Designing a minibinder for a sigma-70 factor

The target is an RNA polymerase sigma-70 factor from Sphingobacteriaceae, or possibly one domain of it. Its site is mostly helical, mixing hydrophobic and aromatic side chains with lysines and arginines.

Target sequence: MIAKSSYSDQELIAFLKADQAFAFNEIYDRYWKTLFGISYNRLKDIQAAEDVVHDVLLSIWNNRDRLEIINLKAYLATATKYMILRKLRKEQHQMSYLQDLKGVPEAESASLEDRLHYKNILLMLEEEIDCLPEKCKLVFKYSRTENLSIKEIADKLEISSSTVENHLNKALGRLRLVLKHANTTLFSFFL

Starting 65-residue binder: MDSAEFIFRFLLAAVEEKIPGFPPDDREDVIDILTDEYRRNPDNPEEVLSLIFFFLDDDDDDDDR

Predicted complex (target, then binder):
């Protein structure tokens, strides 16, 4: 019988890295219902949702030596969403193959209300991007499309690294405000 | 670069910041899944946005705000 204890998440992570199986069981008991809720709300399939949760929790154990976890609940939620994306991609590949054989168009996954919401966010982002100074757009392009470091961008544009940082912060700051207006849950990414 | 790609790259950067603790192969796989979805439906970006916003949703981290 496993003794019940009130270890913090941080303590459980440390025990997990020390190969203590009880820490895995405690993490499982603490979080499985939350992770199942995330999975079922998206997948609407009990078996698929159970599979996702089991895979996430087993992955924590299997990869415990390599994990850098600051917030366990946030990590598990994000890992669950990743596993859902993998499952949807796999199902989409199978559905696309069957649709090609039958000639049936691929079905939409987002509701009409959600599509109108995301279309409005896209229009707001496009409008804000059009208002960015050209140097800000160029710096963002080099940073995000060509994966240039700040120093590489600075050398390429013949400006200081500090100026490159200012352009990136200006571009990201203005786009963060658009996302904050539209959906506050994304705001924490940029803090 | 056109506006749609600019927006996709901006949102993808947000996704990358949510996964720094993932194993490297899983980090690449997240990006590949979303990039493949973007390329498959260039005329219907709402589908990839739905997946990105689902992935970025912080409500699962704090139930009682």
């Amino acid at each position: 019988m496993i003794a019940k204890s009130s270890y913090s998440d941080q303590e459980l992570i440390a025990f997990l890295k020390a190969d203590q199986a009880f820490a895995f069981n405690e993490i499982y008991d603490r979080y499985w219902k939350t992770l199942f809720g995330i999975s079922y709300n998206r997948l609407k399939d009990i078996q698929a949702a159970e599979d996702v949760v089991h895979d996430v929790l087993l992955s924590i154990w299997n990869n415990r030596d390599r994990l850098e976890i600051i917030n366990l609940k946030a990590y598990l939620a994000t890992a669950t969403k990743y596993m859902i994306l993998r499952k949807l991609r796999k199902e989409q590949h199978q559905m696309s193959y069957l649709q090609d054989l039958k000639g049936v168009p691929e079905a939409e996954s987002a509701s009409l209300e959600d599509r109108l919401h995301y279309k409005n966010i896209l229009l707001m982002l496009e409008e804000e991007i059009d208002c960015l100074p050209e140097k800000c757009k160029l710096v963002f392009k080099y940073s995000r499309t060509e994966n240039l470091s700040i120093k590489e961008i600075a050398d390429k544009l013949e400006i200081s690294s500090s100026t490159v940082e200012n352009h990136l912060n200006k571009a990201l700051g203005r786009l963060r405000l658009v996302l904050k207006h539209a959906n506050t849950t994304l705001f924490s990414f940029f803090l | 670069m056109d506006s749609a790609e600019f927006i996709f790259r901006f949102l993808l950067a947000a996704v990358e910041e949510k996964i720094p603790g993932f194993p490297p192969d899983d980090r690449e796989d997240v990006i590949d899944i979303l990039t493949d979805e973007y390329r498959r439906n260039p005329d219907n970006p709402e589908e990839v946005l739905s997946l990105i916003f689902f992935f970025l949703d912080d409500d699962d981290d704090d139930d009682d705000r």

All structures and binding effects here are computed, and confirming them would take experiments. Each trial makes substitutions in the parent sequence, the best binder so far, and is compared with it.

Trial 1 makes F10L, I33A and E47L. Binder F10 rests against target F140, L172, L175 and L179, binder I33 meets target L85, R86 and R89, and binder E47 makes little contact. Does this variant enhance binding?

Prediction: No, it greatly reduces binding. No reliable placement emerges, perhaps because two hydrophobic contacts shrink together.

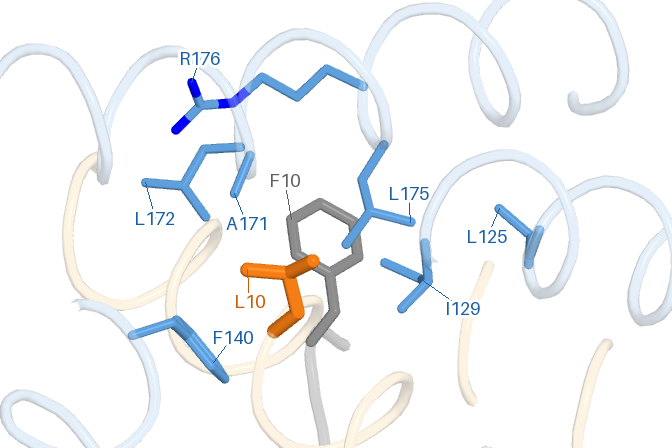
F10L near target F140, L172 and L175, with the old side chain gray, the new one orange and target residues blue. Here and below, any dashes link polar atoms that lie close in one sampled model; only those that persist from model to model count as bonds in the text.

Trial 2 makes F6V, F22W, D29L and S50Y. The old residues touch, respectively, the target's I129/F140 patch, Y75/Y82 patch, Y82/R86/R89 group and Y118. Might this variant bind more poorly?

Prediction: Yes, much poorer binding is expected. Its position is uncertain, though leucine cannot reproduce binder D29's hydrogen bond and salt bridges.

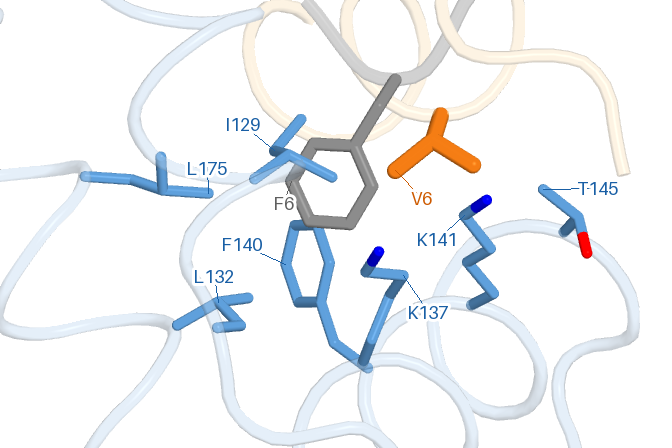
F6V near target I129, K137 and F140.

Trial 3 makes R9Q, D25E and S50A, one in each helix. Binder R9 grazes target F140, R144 and T145, binder D25 has no steady partner, and binder S50 touches target Y118. Would these be a gain or a loss for binding?

Prediction: A gain, and this becomes the parent sequence. Binder Q9 meets target F140 and hydrogen-bonds to target R144, which also pairs with binder E16. Binder E25 forms a salt bridge with target R66, while binder A50 retains target Y118. Removing a positive charge near one arginine and extending an acid toward another may both help.

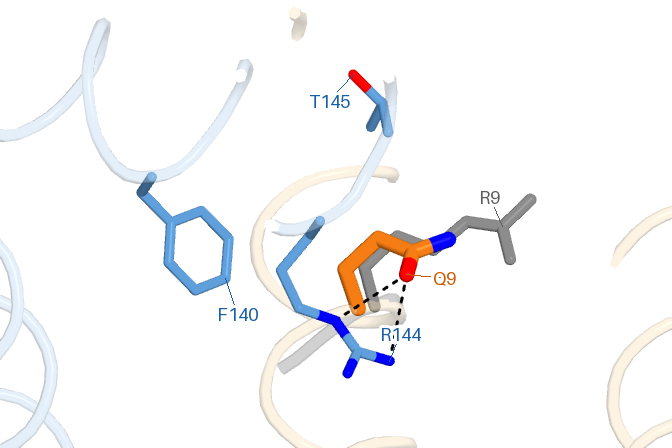
R9Q beside target F140, R144 and T145.

Trial 4 makes E17Q, D36P, F54L and F55W. Binder E17 and D36 make little or no contact, while the two helix 3 phenylalanines cover target R42, T78, K81, Y82, I84 and L85. Does this combination enhance binding?

Prediction: No, binding falls sharply. No dependable complex emerges. Proline may disrupt helix 2, and the reshaped pair may fit poorly.

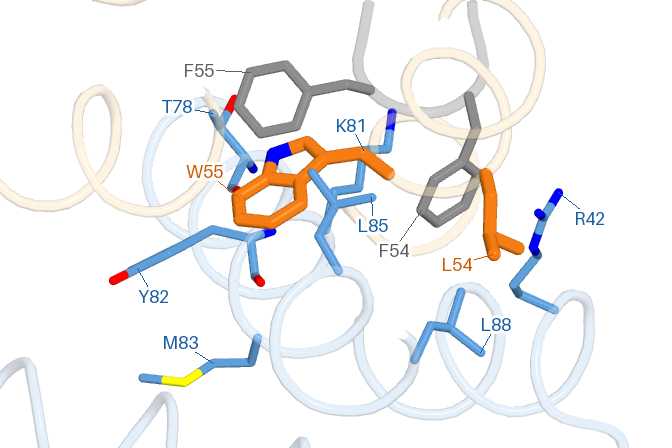
F55W and F54L overlaid on the parent's pose, near target R42, K81 and Y82.

Trial 5 makes F10I, E25Y and D29I. Binder F10 lies against the target helix around L175, and the two acids pair with target R66, R86 and R89. Might binding suffer?

Prediction: Yes, far poorer binding is expected. The binder cannot be placed reliably, and losing the ring and both charges is a plausible cause.

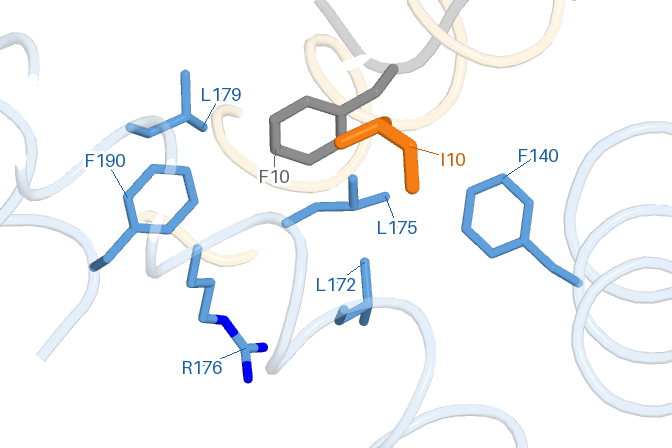
F10I near target L172, L175 and L179.

Trial 6 makes L49A, F54W, D61W and D63R. Binder L49 touches target Y118 and L122, binder F54 touches target R42, K81 and I84, and both tail aspartates graze target K73. Would binding gain or lose?

Prediction: It gains, making this the parent sequence. Binder W61 nestles against target Y31, T34, L35 and K73, hydrogen-bonding to that lysine's backbone. Binder W54 adds target L85, binder A49 keeps only target L122, and binder R63 has no steady partner. The added tail packing may explain the gain, though no substitution is isolated.

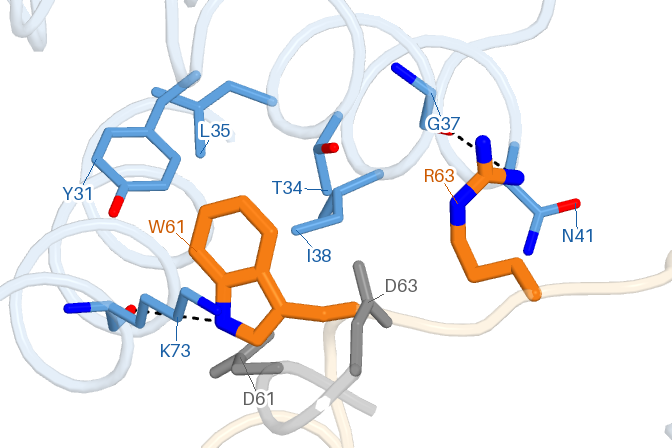
D61W and D63R with target Y31, T34, L35 and K73.

Trial 7 makes G21N, W54D and R63T. Binder G21 shares a backbone hydrogen bond with target E68, binder W54 covers target R42, K81, I84 and L85, and binder R63 is unengaged. Does this variant enhance binding?

Prediction: No, binding is about the same, and the parent sequence stays. Binder N21 still bonds to target E68, and binder D54 and D60 pair with target R42. These salt bridges may offset the lost ring.

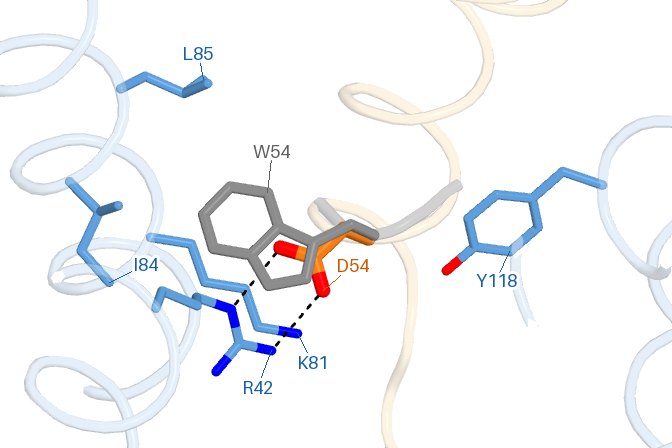
W54D near target R42, K81 and I84.

Trial 8 makes F6S, I33W, N41Y and F55S. Binder F6 occupies the target's I129/F140 patch, binder I33 and F55 lie along the target helix bearing L85, and binder N41 has no steady partner. Might this variant bind more poorly?

Prediction: Yes, much poorer binding is expected. The binder shifts, and both serines retain little packing. Binder S6 and W33 hydrogen-bond to target T145 and Q92, respectively, apparently too little compensation for the missing phenylalanines.

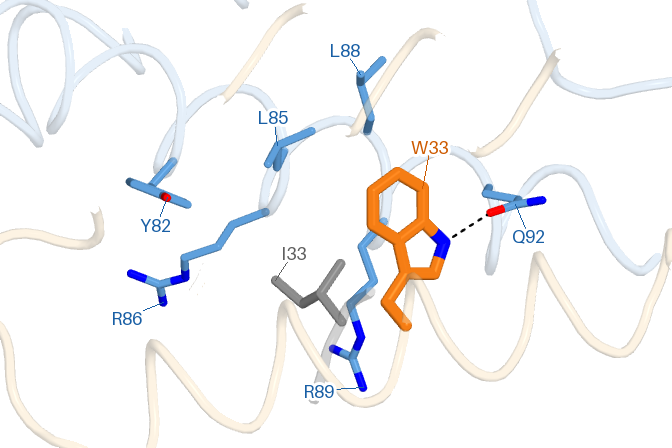
I33W near target L85, R89 and Q92.

Trial 9 makes F10I, E17D and P23L. Binder F10 contacts target L125, L172, L175, R176 and L179, binder E17 pairs with target R176, and binder P23 touches target N63, R66 and L67. Would this be a gain or a loss?

Prediction: A loss. Binder D17 and L23 keep those partners, but binder I10 retains only target L175 while adding target I129 and F140. Isoleucine probably cannot span the leucine patch as the ring does.

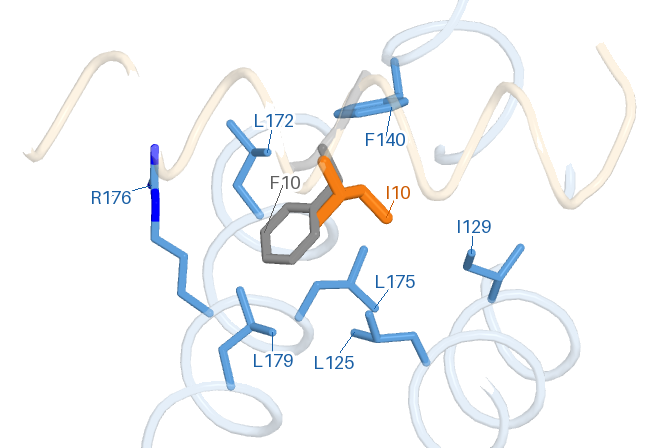
F10I among target L125, I129, F140 and L175.

Trial 10 makes A14E, A50L and D58N. Binder A50 touches target Y118, and the other two lack steady contacts. Does this variant enhance binding?

Prediction: No, binding is essentially unaltered, so the parent sequence stands. Binder L50 adds target K119 without evident benefit. Binder E14 pairs with target R176 as binder E17 lets go, suggesting an even trade.

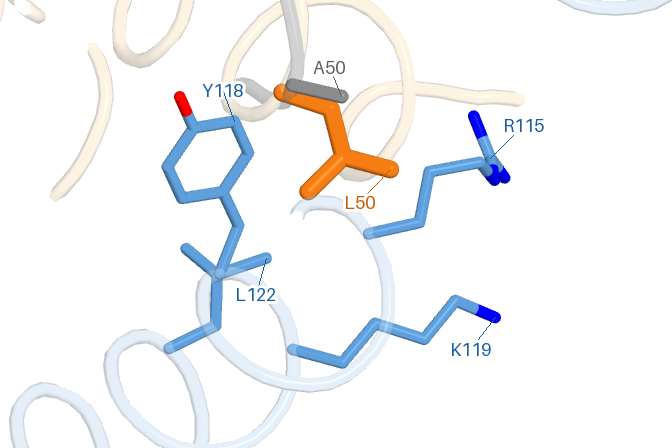
A50L near target Y118 and K119.

Trial 11 makes F10I, D58E and W61F. Binder F10 spans the target's leucine patch, binder D58 is unengaged, and binder W61 meets target Y31, T34, L35 and K73. Might binding weaken?

Prediction: Yes, poorer binding is expected. Binder I10 again gives up most of that patch, while binder F61 loses target L35 and, lacking a ring NH, the hydrogen bond. Either change could contribute.

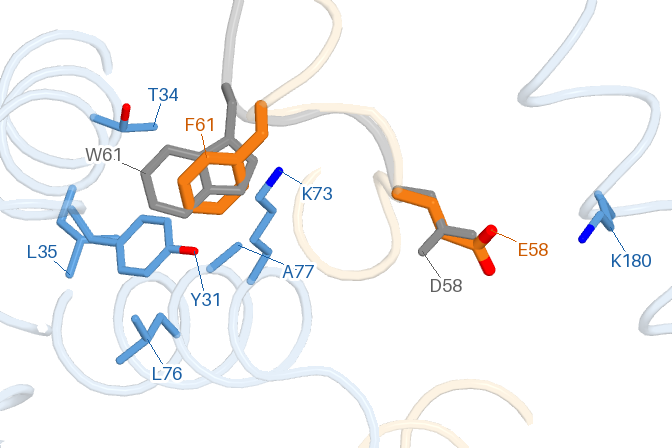
W61F and D58E with target Y31, L35 and K73.

Trial 12 makes E5Q, D26H and V30S. Binder E5 grazes target T145, while binder D26 and V30 press against target Y82, the aspartate also hydrogen-bonding to it. Would binding gain or lose?

Prediction: It loses. Binder H26 keeps the contact without the bond, and binder S30 hardly reaches the tyrosine. A looser hold on target Y82 is the likely reason.

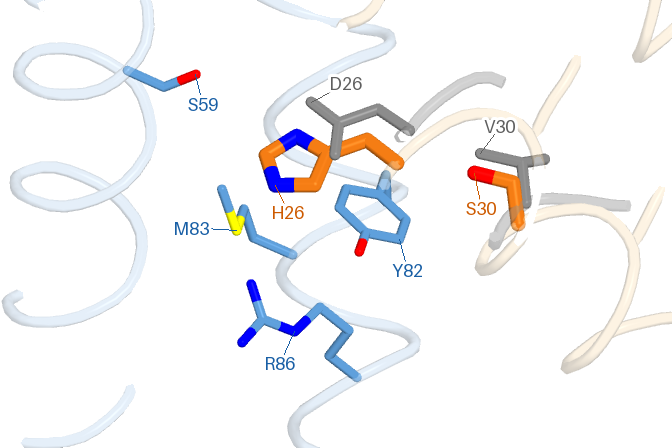
D26H and V30S near target Y82 and R86.

Trial 13 makes F22L, D26E and D59F. Binder loop residue F22 covers target Y75, T78, A79 and Y82, binder D26 bonds to target Y82, and binder D59 touches target F187. Does this variant enhance binding?

Prediction: No, binding is similar, and the parent sequence is kept. Binder L22 loses both tyrosines, and binder E26 bonds to target S59 instead. Binder F59 may compensate by settling against target L35, I38, A77, T80 and K81.

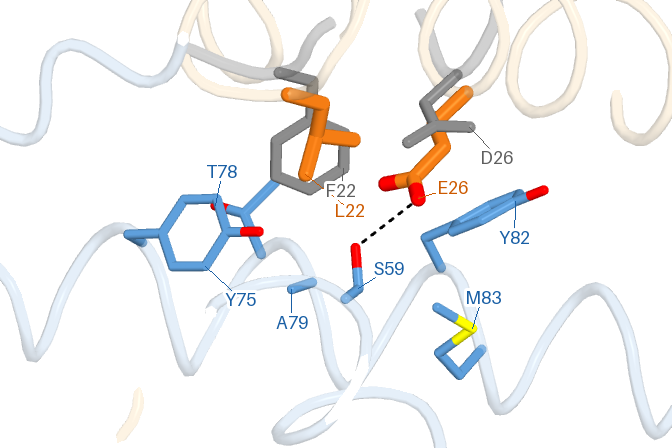
F22L and D26E near target S59, Y75 and Y82.

Trial 14 makes Q9E, E25W and E37D. The old residues respectively hydrogen-bond to target R144, pair with target R66 and touch target Y97. Might this variant bind more poorly?

Prediction: Yes, far poorer binding is expected, although binder E9 forms a salt bridge with target R144. Binder W25 takes over target T78 and A79 from binder F22, and binder D37 loses target Y97. This rearrangement and the missing bridge to target R66 may outweigh the new contacts.

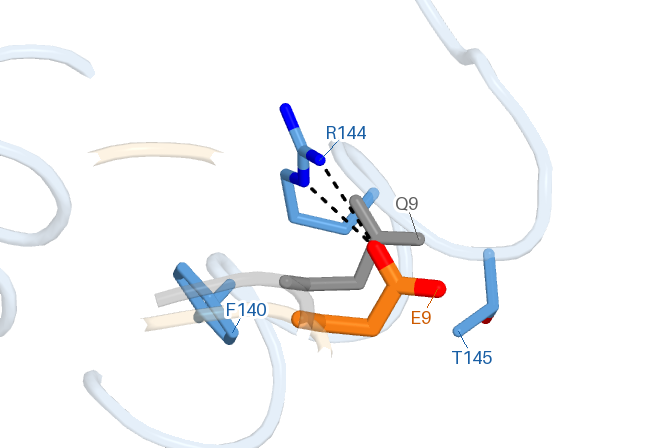
Q9E beside target F140, R144 and T145.

Trial 15 makes L12I, R40K and R65Q. Binder L12 grazes target R144, and neither binder arginine has a steady partner. Would this be a gain or a loss?

Prediction: Neither one, so the parent sequence remains. The new side chains stay peripheral, which probably explains the tolerance, although binder Q9 loses its hydrogen bond.

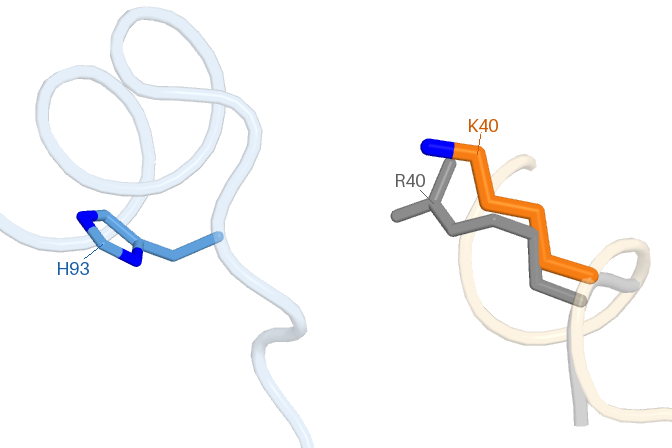
R40K with target H93.

The best design comes from trial 6 and carries R9Q, D25E, L49A, S50A, F54W, D61W and D63R. It is predicted to bind far better than the start, with a confidently modelled interface.

Final sequence: MDSAEFIFQFLLAAVEEKIPGFPPEDREDVIDILTDEYRRNPDNPEEVAALIFWFLDDDDWDRDR

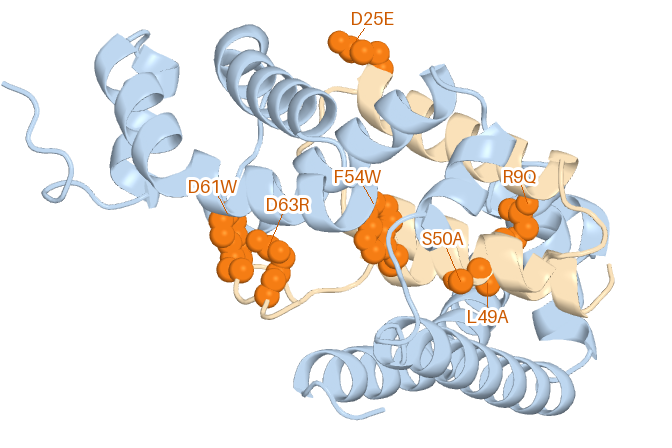
The final complex, with the target pale blue, the binder pale orange and side chains changed from the start as orange spheres.

The predictions favor phenylalanine at binder positions 6 and 10, facing target I129, F140 and the nearby leucines. Along the target helix bearing Y82 and L85, they favor hydrophobic binder V30, I33 and F55, with acids at binder positions 26 and 29. They also favor binder Q9 beside target R144, binder E25 beside target R66, and binder W61 against target Y31 and L35. Binder position 54 appears to accept either an aromatic ring or an acid.

The predictions discourage shrinking binder F6, F10 or F55, loosening the hold of helix 2 on target Y82, and replacing salt-bridging acids with bulky nonpolar residues. Because substitutions come in groups, each of these preferences remains an inference.